Side-Chain Replacements in a Minibinder Against a Thioesterase

The target was the Tol-pal system-associated acyl-CoA thioesterase from unclassified Pelagibacteraceae.

Target sequence: MFNFSLKVYYEDTDSGGVVYYANYLKFTERARTNMIQDLGFTLNQLHDDYDCLFIVKKVNCEYLQSAKLEDILEVHSKIIQVKNASFELEQNIYRNNKIIFQSNIIMVCVNTKGKPKKIPENIALLLR

Starting binder sequence: MRVRLTIEAIFPDDPDADSVVAVLRVGGRRYVSRAILEGGRGEAERQMIELAAEFERDVIRPLS

Modelled complex:
Amino acid sequence: MFNFSLKVYYEDTDSGGVVYYANYLKFTERARTNMIQDLGFTLNQLHDDYDCLFIVKKVNCEYLQSAKLEDILEVHSKIIQVKNASFELEQNIYRNNKIIFQSNIIMVCVNTKGKPKKIPENIALLLR
Amino acid sequence: MRVRLTIEAIFPDDPDADSVVAVLRVGGRRYVSRAILEGGRGEAERQMIELAAEFERDVIRPLS
């Protein structure tokens, strides 16, 4: 389980102080980037050394409660399955220990031409 | 109201294609755009986020 904390700022919200739905996907993206770094790799290393980019293959998500200006949010990320060219993770966002956003995300490994490829073995072992 | 979104990248069979078709599904409706993958680090992610933003502007929060 990986945790990423953030605060909601004006830039994240509409005129009523409520976070745009699309911005929740920015929060989960930041959490995934930090998760990869916590595992020991930067996105630049994946690209430069492994010809590897992880892109979103599929998102299923549900918006449960609105996040608001100055909320402190916790993004919880858990890897639930690793396949040859993809992995699936659950990413949920909490405010005050209450879930406000649920998602399941499938990431696929592609080369710099955007073609699916096998996840490098040493990276696959760290995802498990 | 609880909103459910599905966004899926459809990879083409053409080996020379440099993009994928992004499909957003919500409440039985379907929105389609194109996400560029070649040469763009993070571009697919940015375009999928923009597709969700376009849906939000056009359907959930029309300009007020």

All structures, and the effects of all replacements, were inferred from computer predictions rather than measured.

With V21E swapped in, the binder was predicted to bind far more strongly. Position 21 lay in the binder's second strand, where neither valine nor glutamate made steady contact with the target. The contacts therefore did not explain the gain, which may have arisen within the binder's own fold. This mutant became the parent sequence.

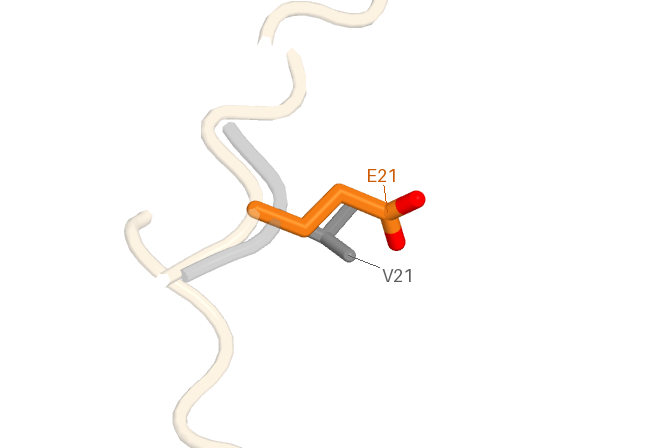
The V21E site, with the old side chain gray and the new one orange; target residues, blue in the close-ups, are too distant to appear here. Dashes in these pictures mark polar contacts in a single prediction; a bond that most other predictions lack is treated as absent in the text.

Calculations indicated that I60L disfavored complex formation. Ile60, in the binder's helix, had packed against target Tyr21, and leucine did likewise. Elsewhere, binder Ala44 lost contact with target Ile55, while binder Arg41 gained polar partners. These mixed changes offered no clear explanation, and Ile60 was retained.

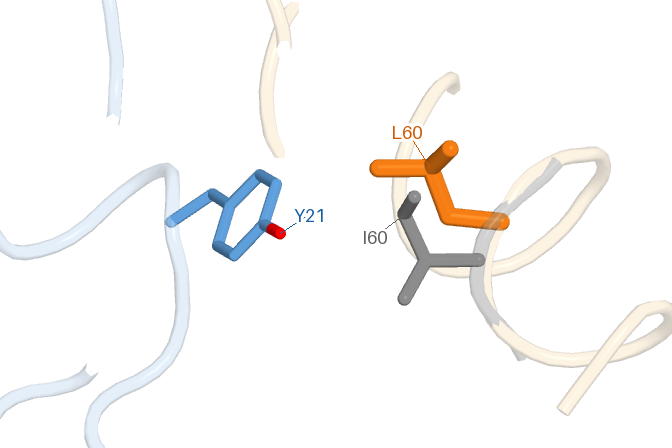
I60L beside target Tyr21.

When R41A was compared with the parent sequence, the computed outcome for binding was essentially flat. Arg41, in a binder loop, had hydrogen-bonded to target Asn44 and rested against His47, whereas alanine only grazed target Leu53, Phe54 and Ile55. The arginine's contacts thus appeared dispensable, but the replacement offered no advantage and was not kept.

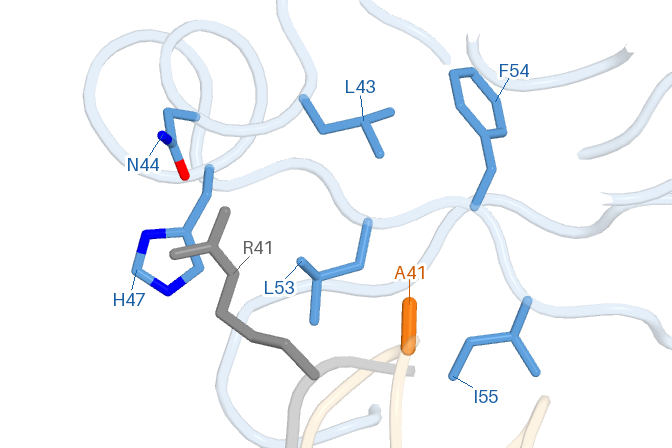
R41A among target Asn44, His47, Leu53, Phe54 and Ile55.

Introducing A9Q/A52V gave a stronger predicted binder. At position 9, in the binder's first strand, glutamine preserved alanine's backbone hydrogen bonds and packing with target Lys57. In the helix, Ala52 had touched target Ala22, and the larger valine reached target Tyr21 as well. Fuller nonpolar packing was a plausible cause, although neither replacement was tested alone. Both were carried into the parent sequence.

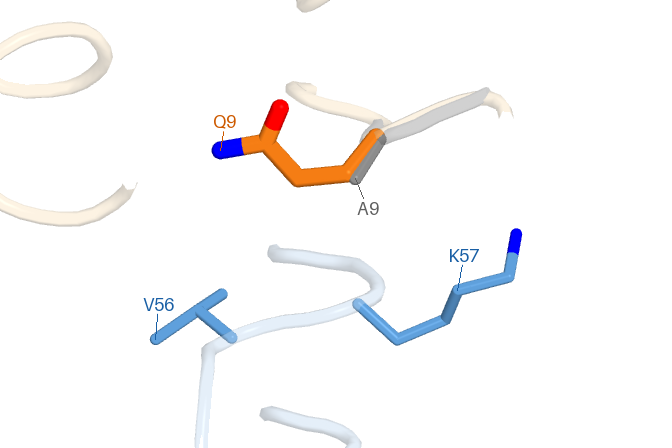
A9Q beside target Val56 and Lys57.

In the calculations, R2Y/R61L made complex formation less favorable. Near the binder's amino terminus, tyrosine kept the packing of Arg2 against target Leu64 but could not reproduce its salt bridge with target Glu62. Near the other end, Leu61 lay against target Tyr20, as Arg61 had. The mutant removed two positive charges together, so the decline could not be assigned to the salt bridge alone. It was discarded.

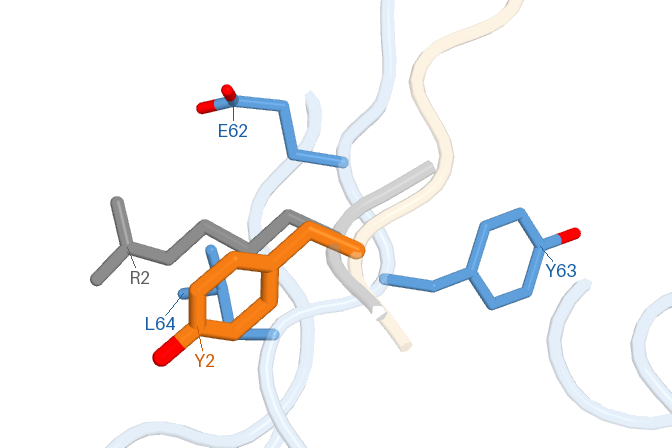
R2Y with target Glu62, Tyr63 and Leu64.

For E56N, the computed effect on binding was negative. Glu56, in the binder's helix, had packed against target Tyr20 and Tyr21 and hydrogen-bonded to the backbone of Tyr21 and Ala22. Asparagine retained the packing but lost the bond to Ala22. A carboxylate is a good acceptor for backbone NH groups, and the shorter, neutral amide probably served this site less well. Glutamate stayed.

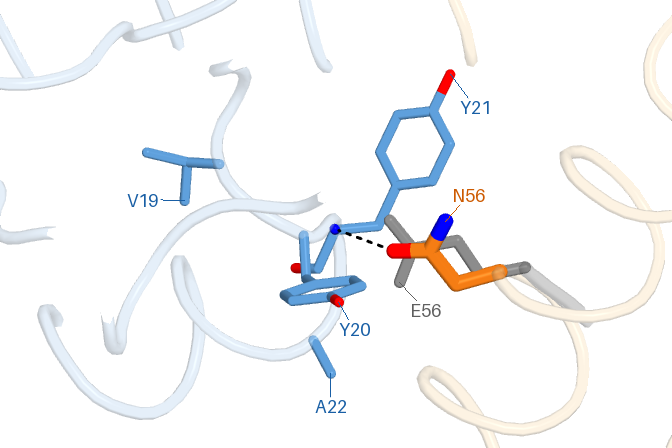
E56N against target Tyr20, Tyr21 and Ala22.

With I60M in place, the binder was expected to bind much like the parent sequence. Methionine gave up isoleucine's contact with target Tyr21 and only brushed target Asp14, while binder Phe55 came to rest on Tyr21, perhaps compensating. Since leucine had kept the contact yet fared worse, touching Tyr21 from position 60 evidently did not decide the outcome. The parent sequence was unchanged.

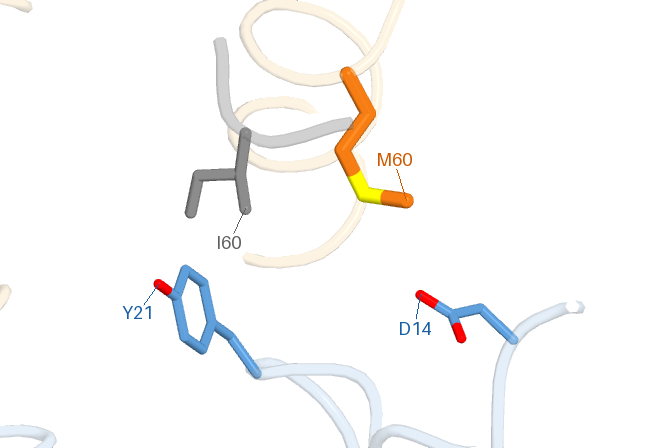
I60M with target Asp14 and Tyr21.

Modelling indicated that R41F/M48Q worked against complex formation. Phenylalanine exchanged the contacts of binder Arg41 with target Asn44 and His47 for packing on target Leu53 and Ile55. In the helix, glutamine touched target Val56, as Met48 had, and added a hydrogen bond to its backbone. However, binder Phe11, Ala17 and Leu37 lost contacts with the target loop from Gly114 to Pro116. That loosening may have outweighed the new bond, though either replacement could have caused it. Neither was kept.

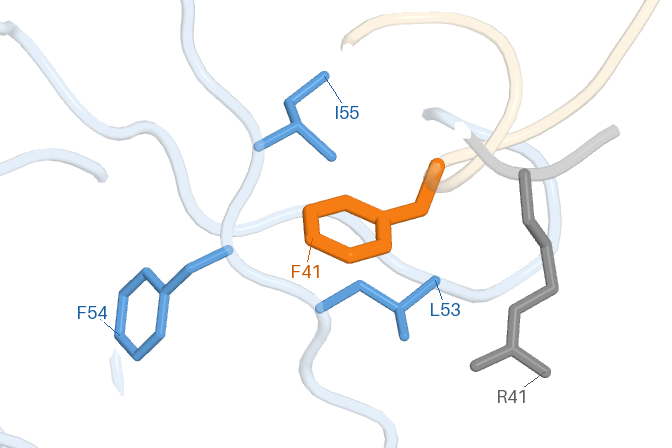
R41F near target Leu53, Phe54 and Ile55, with the old binder superimposed on the new pose.

Relative to the parent sequence, L37Y was computed to reduce binding. Both side chains at this binder loop position lay against target Gly114. With tyrosine, however, binder Phe11 lost its packing on target Lys57 and Val108, and binder Gln9 no longer packed on Lys57. The larger ring appeared to unsettle neighboring contacts without finding a new partner, and leucine was retained.

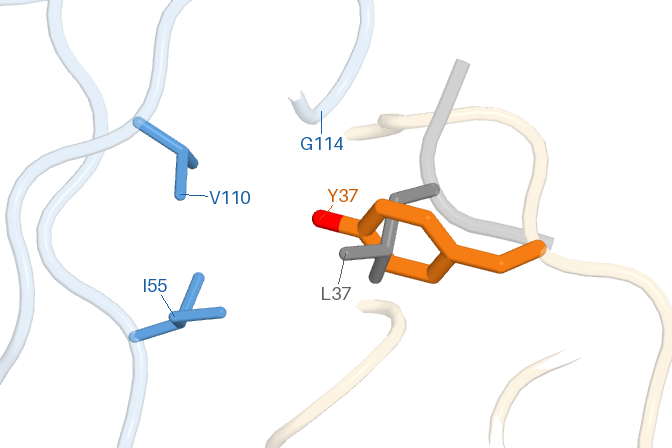
L37Y near target Ile55, Val110 and Gly114.

Swapping in M48W left the binder weaker by prediction. Met48 had rested on target Val56, and tryptophan extended to target Leu25 and Val59 as well. At the same time, binder Gly39 lost its backbone hydrogen bond with target Thr112, and binder Glu38 lost contact with target Lys113. The bulky indole may have gained local packing at the cost of displacing this binder loop. The mutant was set aside.

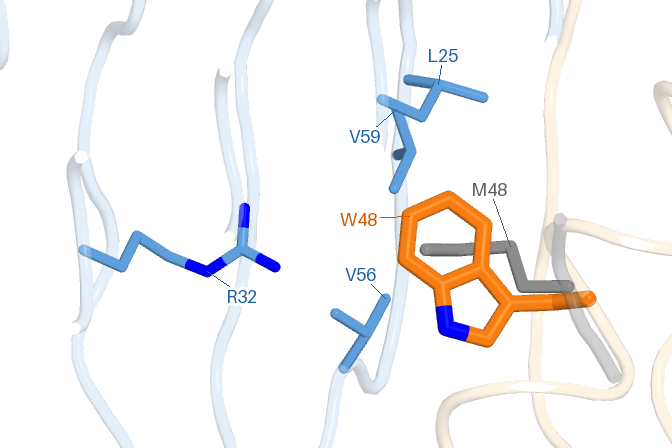
M48W among target Leu25, Arg32, Val56 and Val59.

The calculations showed F11M/L37A to be unfavorable for complex formation. From a binder loop, Phe11 had covered a patch formed by target Ile55, Val108, Val110, Pro116 and Lys57, while Leu37 had touched target Gly114. Neither new side chain made steady contact. Backbone hydrogen bonds from binder Pro15 and Ala17 to target Lys115 also disappeared, as did the salt bridge between binder Glu8 and target Lys57. Shrinking both nonpolar side chains at once probably left this region poorly anchored, and the pair was not adopted.

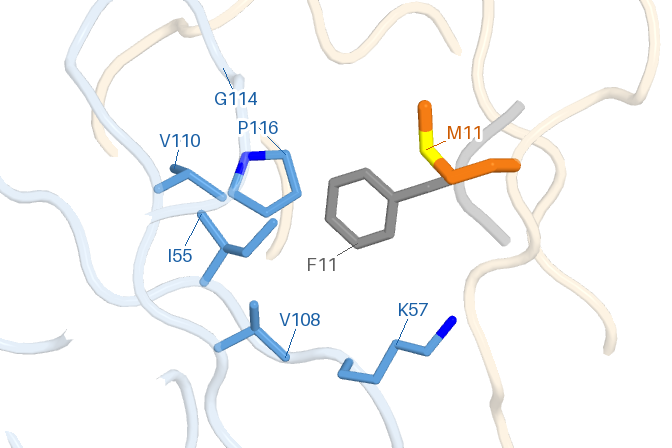
F11M at the patch formed by target Ile55, Lys57, Val108, Val110 and Pro116.

Set against the parent sequence, R2I/R41I left computed binding about level. Binder Ile2 lost the arginine's salt bridge with target Glu62 and its packing on target Leu64. Binder Ile41 left target Asn44 and His47 for Leu53 and the loop from Thr112 to Gly114, while binder Phe11 lost much of its packing. Gains may have offset losses, but neither arginine appeared essential. The parent sequence stood.

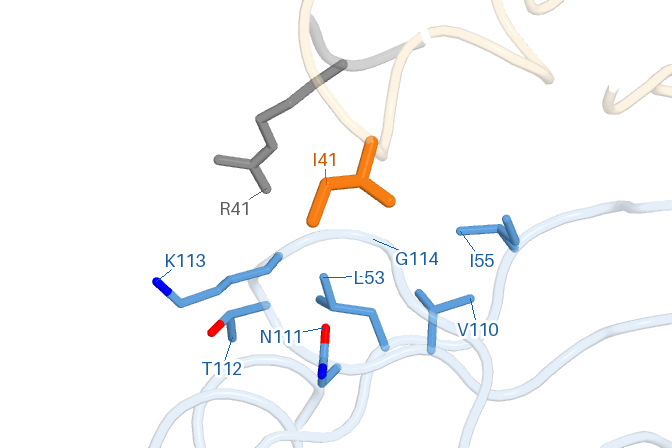
R41I near target Leu53, Thr112, Lys113 and Gly114, with the old binder superimposed on the new pose.

The V3L/R41K mutant was predicted to be a weaker binder. Like Val3 in the first strand, leucine packed on target Tyr21 and Tyr63 and paired with the Tyr63 backbone. Lysine preserved the contacts of Arg41 and added target Leu53. Packing was lost elsewhere, including that of binder Arg4 on target Glu62. Because position 41 had tolerated alanine, and valine generally suits strands better than leucine, V3L was a reasonable but unproven suspect. Both replacements were dropped.

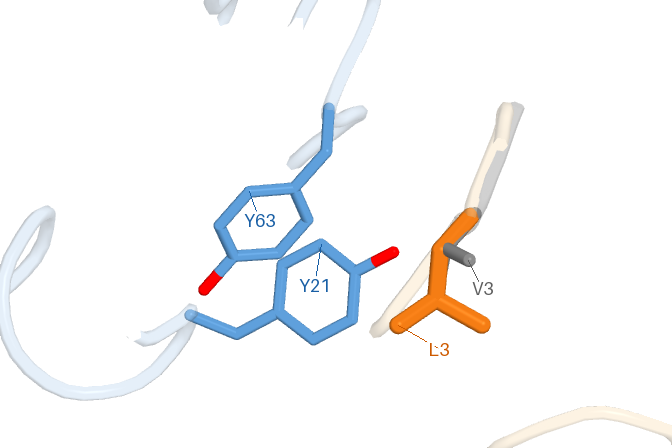
V3L beside target Tyr21 and Tyr63.

Calculations indicated that E38Q/I60K was roughly neutral toward complex formation. In the binder loop, glutamine rested on target Lys113 as Glu38 had. Lys60 traded packing on target Tyr21 for a salt bridge with target Asp14, and binder Phe55 again met Tyr21. Binder Glu56 now lay close to the similarly charged Asp14, which may have offset the new ion pair. The mutant was not carried forward.

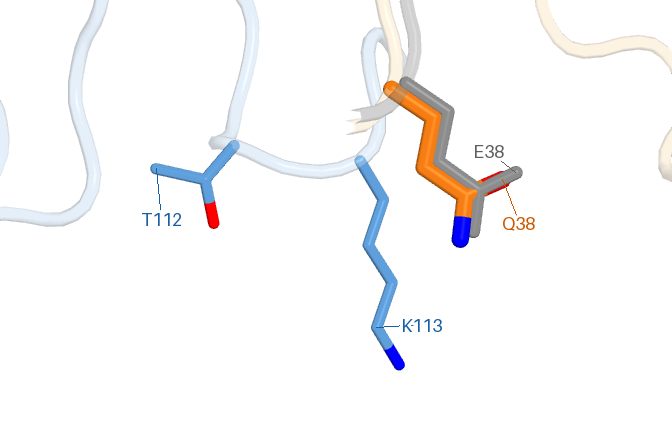
E38Q beside target Thr112 and Lys113.

For I49T/E56D, the comparison with the parent sequence gave a negative computed outcome for binding. Threonine maintained the contact of Ile49, in the binder's helix, with target Lys26. Aspartate kept the packing and backbone hydrogen bond to target Tyr21 but no longer reached Tyr20 or Ala22. Together with E56N, this suggested that glutamate's length mattered and that charge alone was insufficient, although I49T may have contributed. The parent sequence was kept.

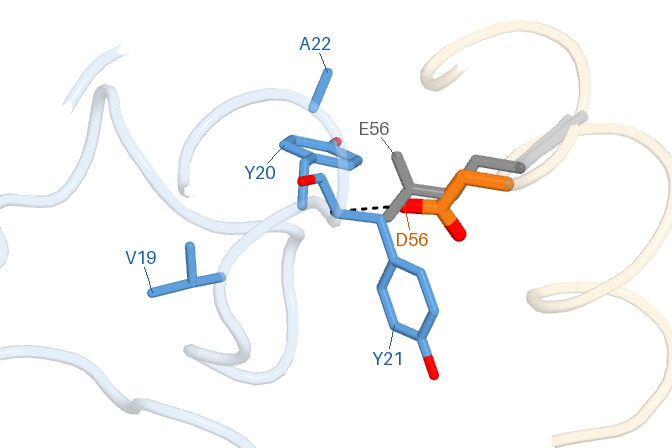
E56D against target Tyr20, Tyr21 and Ala22.

With I7V/F11I swapped in, predicted binding remained close to that of the parent sequence. Valine preserved the backbone pairing of binder Ile7 with target Val59. Binder Ile11 retained only target Pro116 from the patch that phenylalanine had covered, so broad aromatic contact there was apparently not required. Unlike F11M/L37A, this mutant kept Leu37 and the bonds to target Lys115, which may explain the difference. It was not adopted.

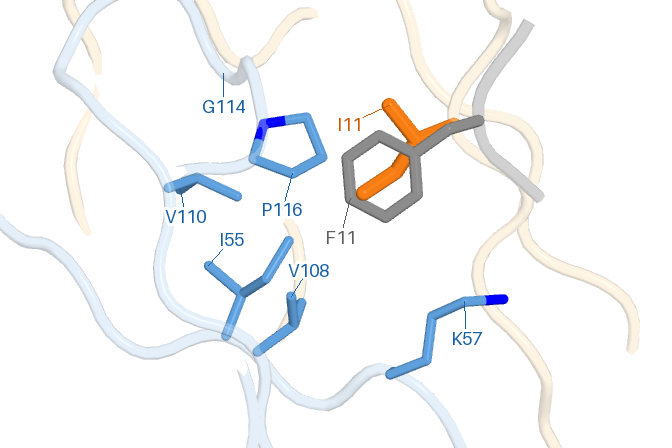
F11I near target Ile55, Lys57, Val108, Val110 and Pro116.

The best design overall was V21E/A9Q/A52V, which had a confidently modelled interface and was predicted to bind far better than the starting design.

Final binder sequence: MRVRLTIEQIFPDDPDADSVEAVLRVGGRRYVSRAILEGGRGEAERQMIELVAEFERDVIRPLS

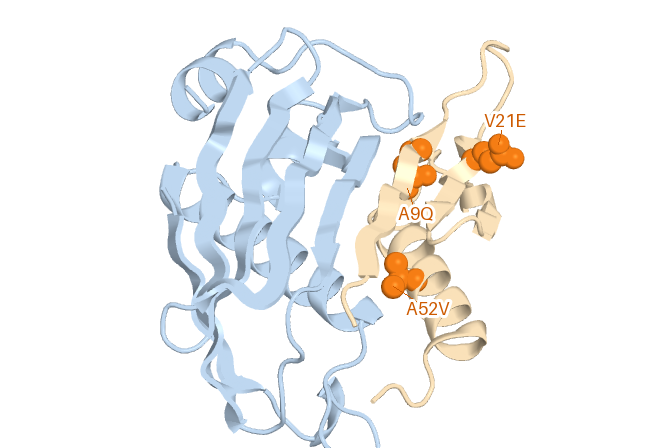
The final complex, with the target pale blue, the binder pale orange and the side chains from V21E/A9Q/A52V as orange spheres.

The predictions favored a binder whose first strand paired, through positions 3, 5, 7 and 9, with the backbone of target Tyr63, Cys61, Val59 and Lys57. Along the binder's helix, they favored glutamate at 56, long enough to reach the backbone of target Tyr21 and Ala22, and methionine at 48 against target Val56. Valine at 52, packed on target Tyr21 and Ala22, was favored in combination with Gln9. Binder Leu37 and a nonpolar side chain at 11, either phenylalanine or isoleucine, accompanied an intact hold on the target loop from Thr112 to Pro116. Away from the interface, Glu21 in the binder gave the largest predicted gain.

Binder positions 2, 41 and 60 tolerated some replacements, although none improved predicted binding and Leu60 reduced it. The predictions argued against shortening Glu56, placing tyrosine at 37 or tryptophan at 48, and shrinking positions 11 and 37 together. Added contacts at one position often brought no predicted benefit when the binder lost its hold elsewhere.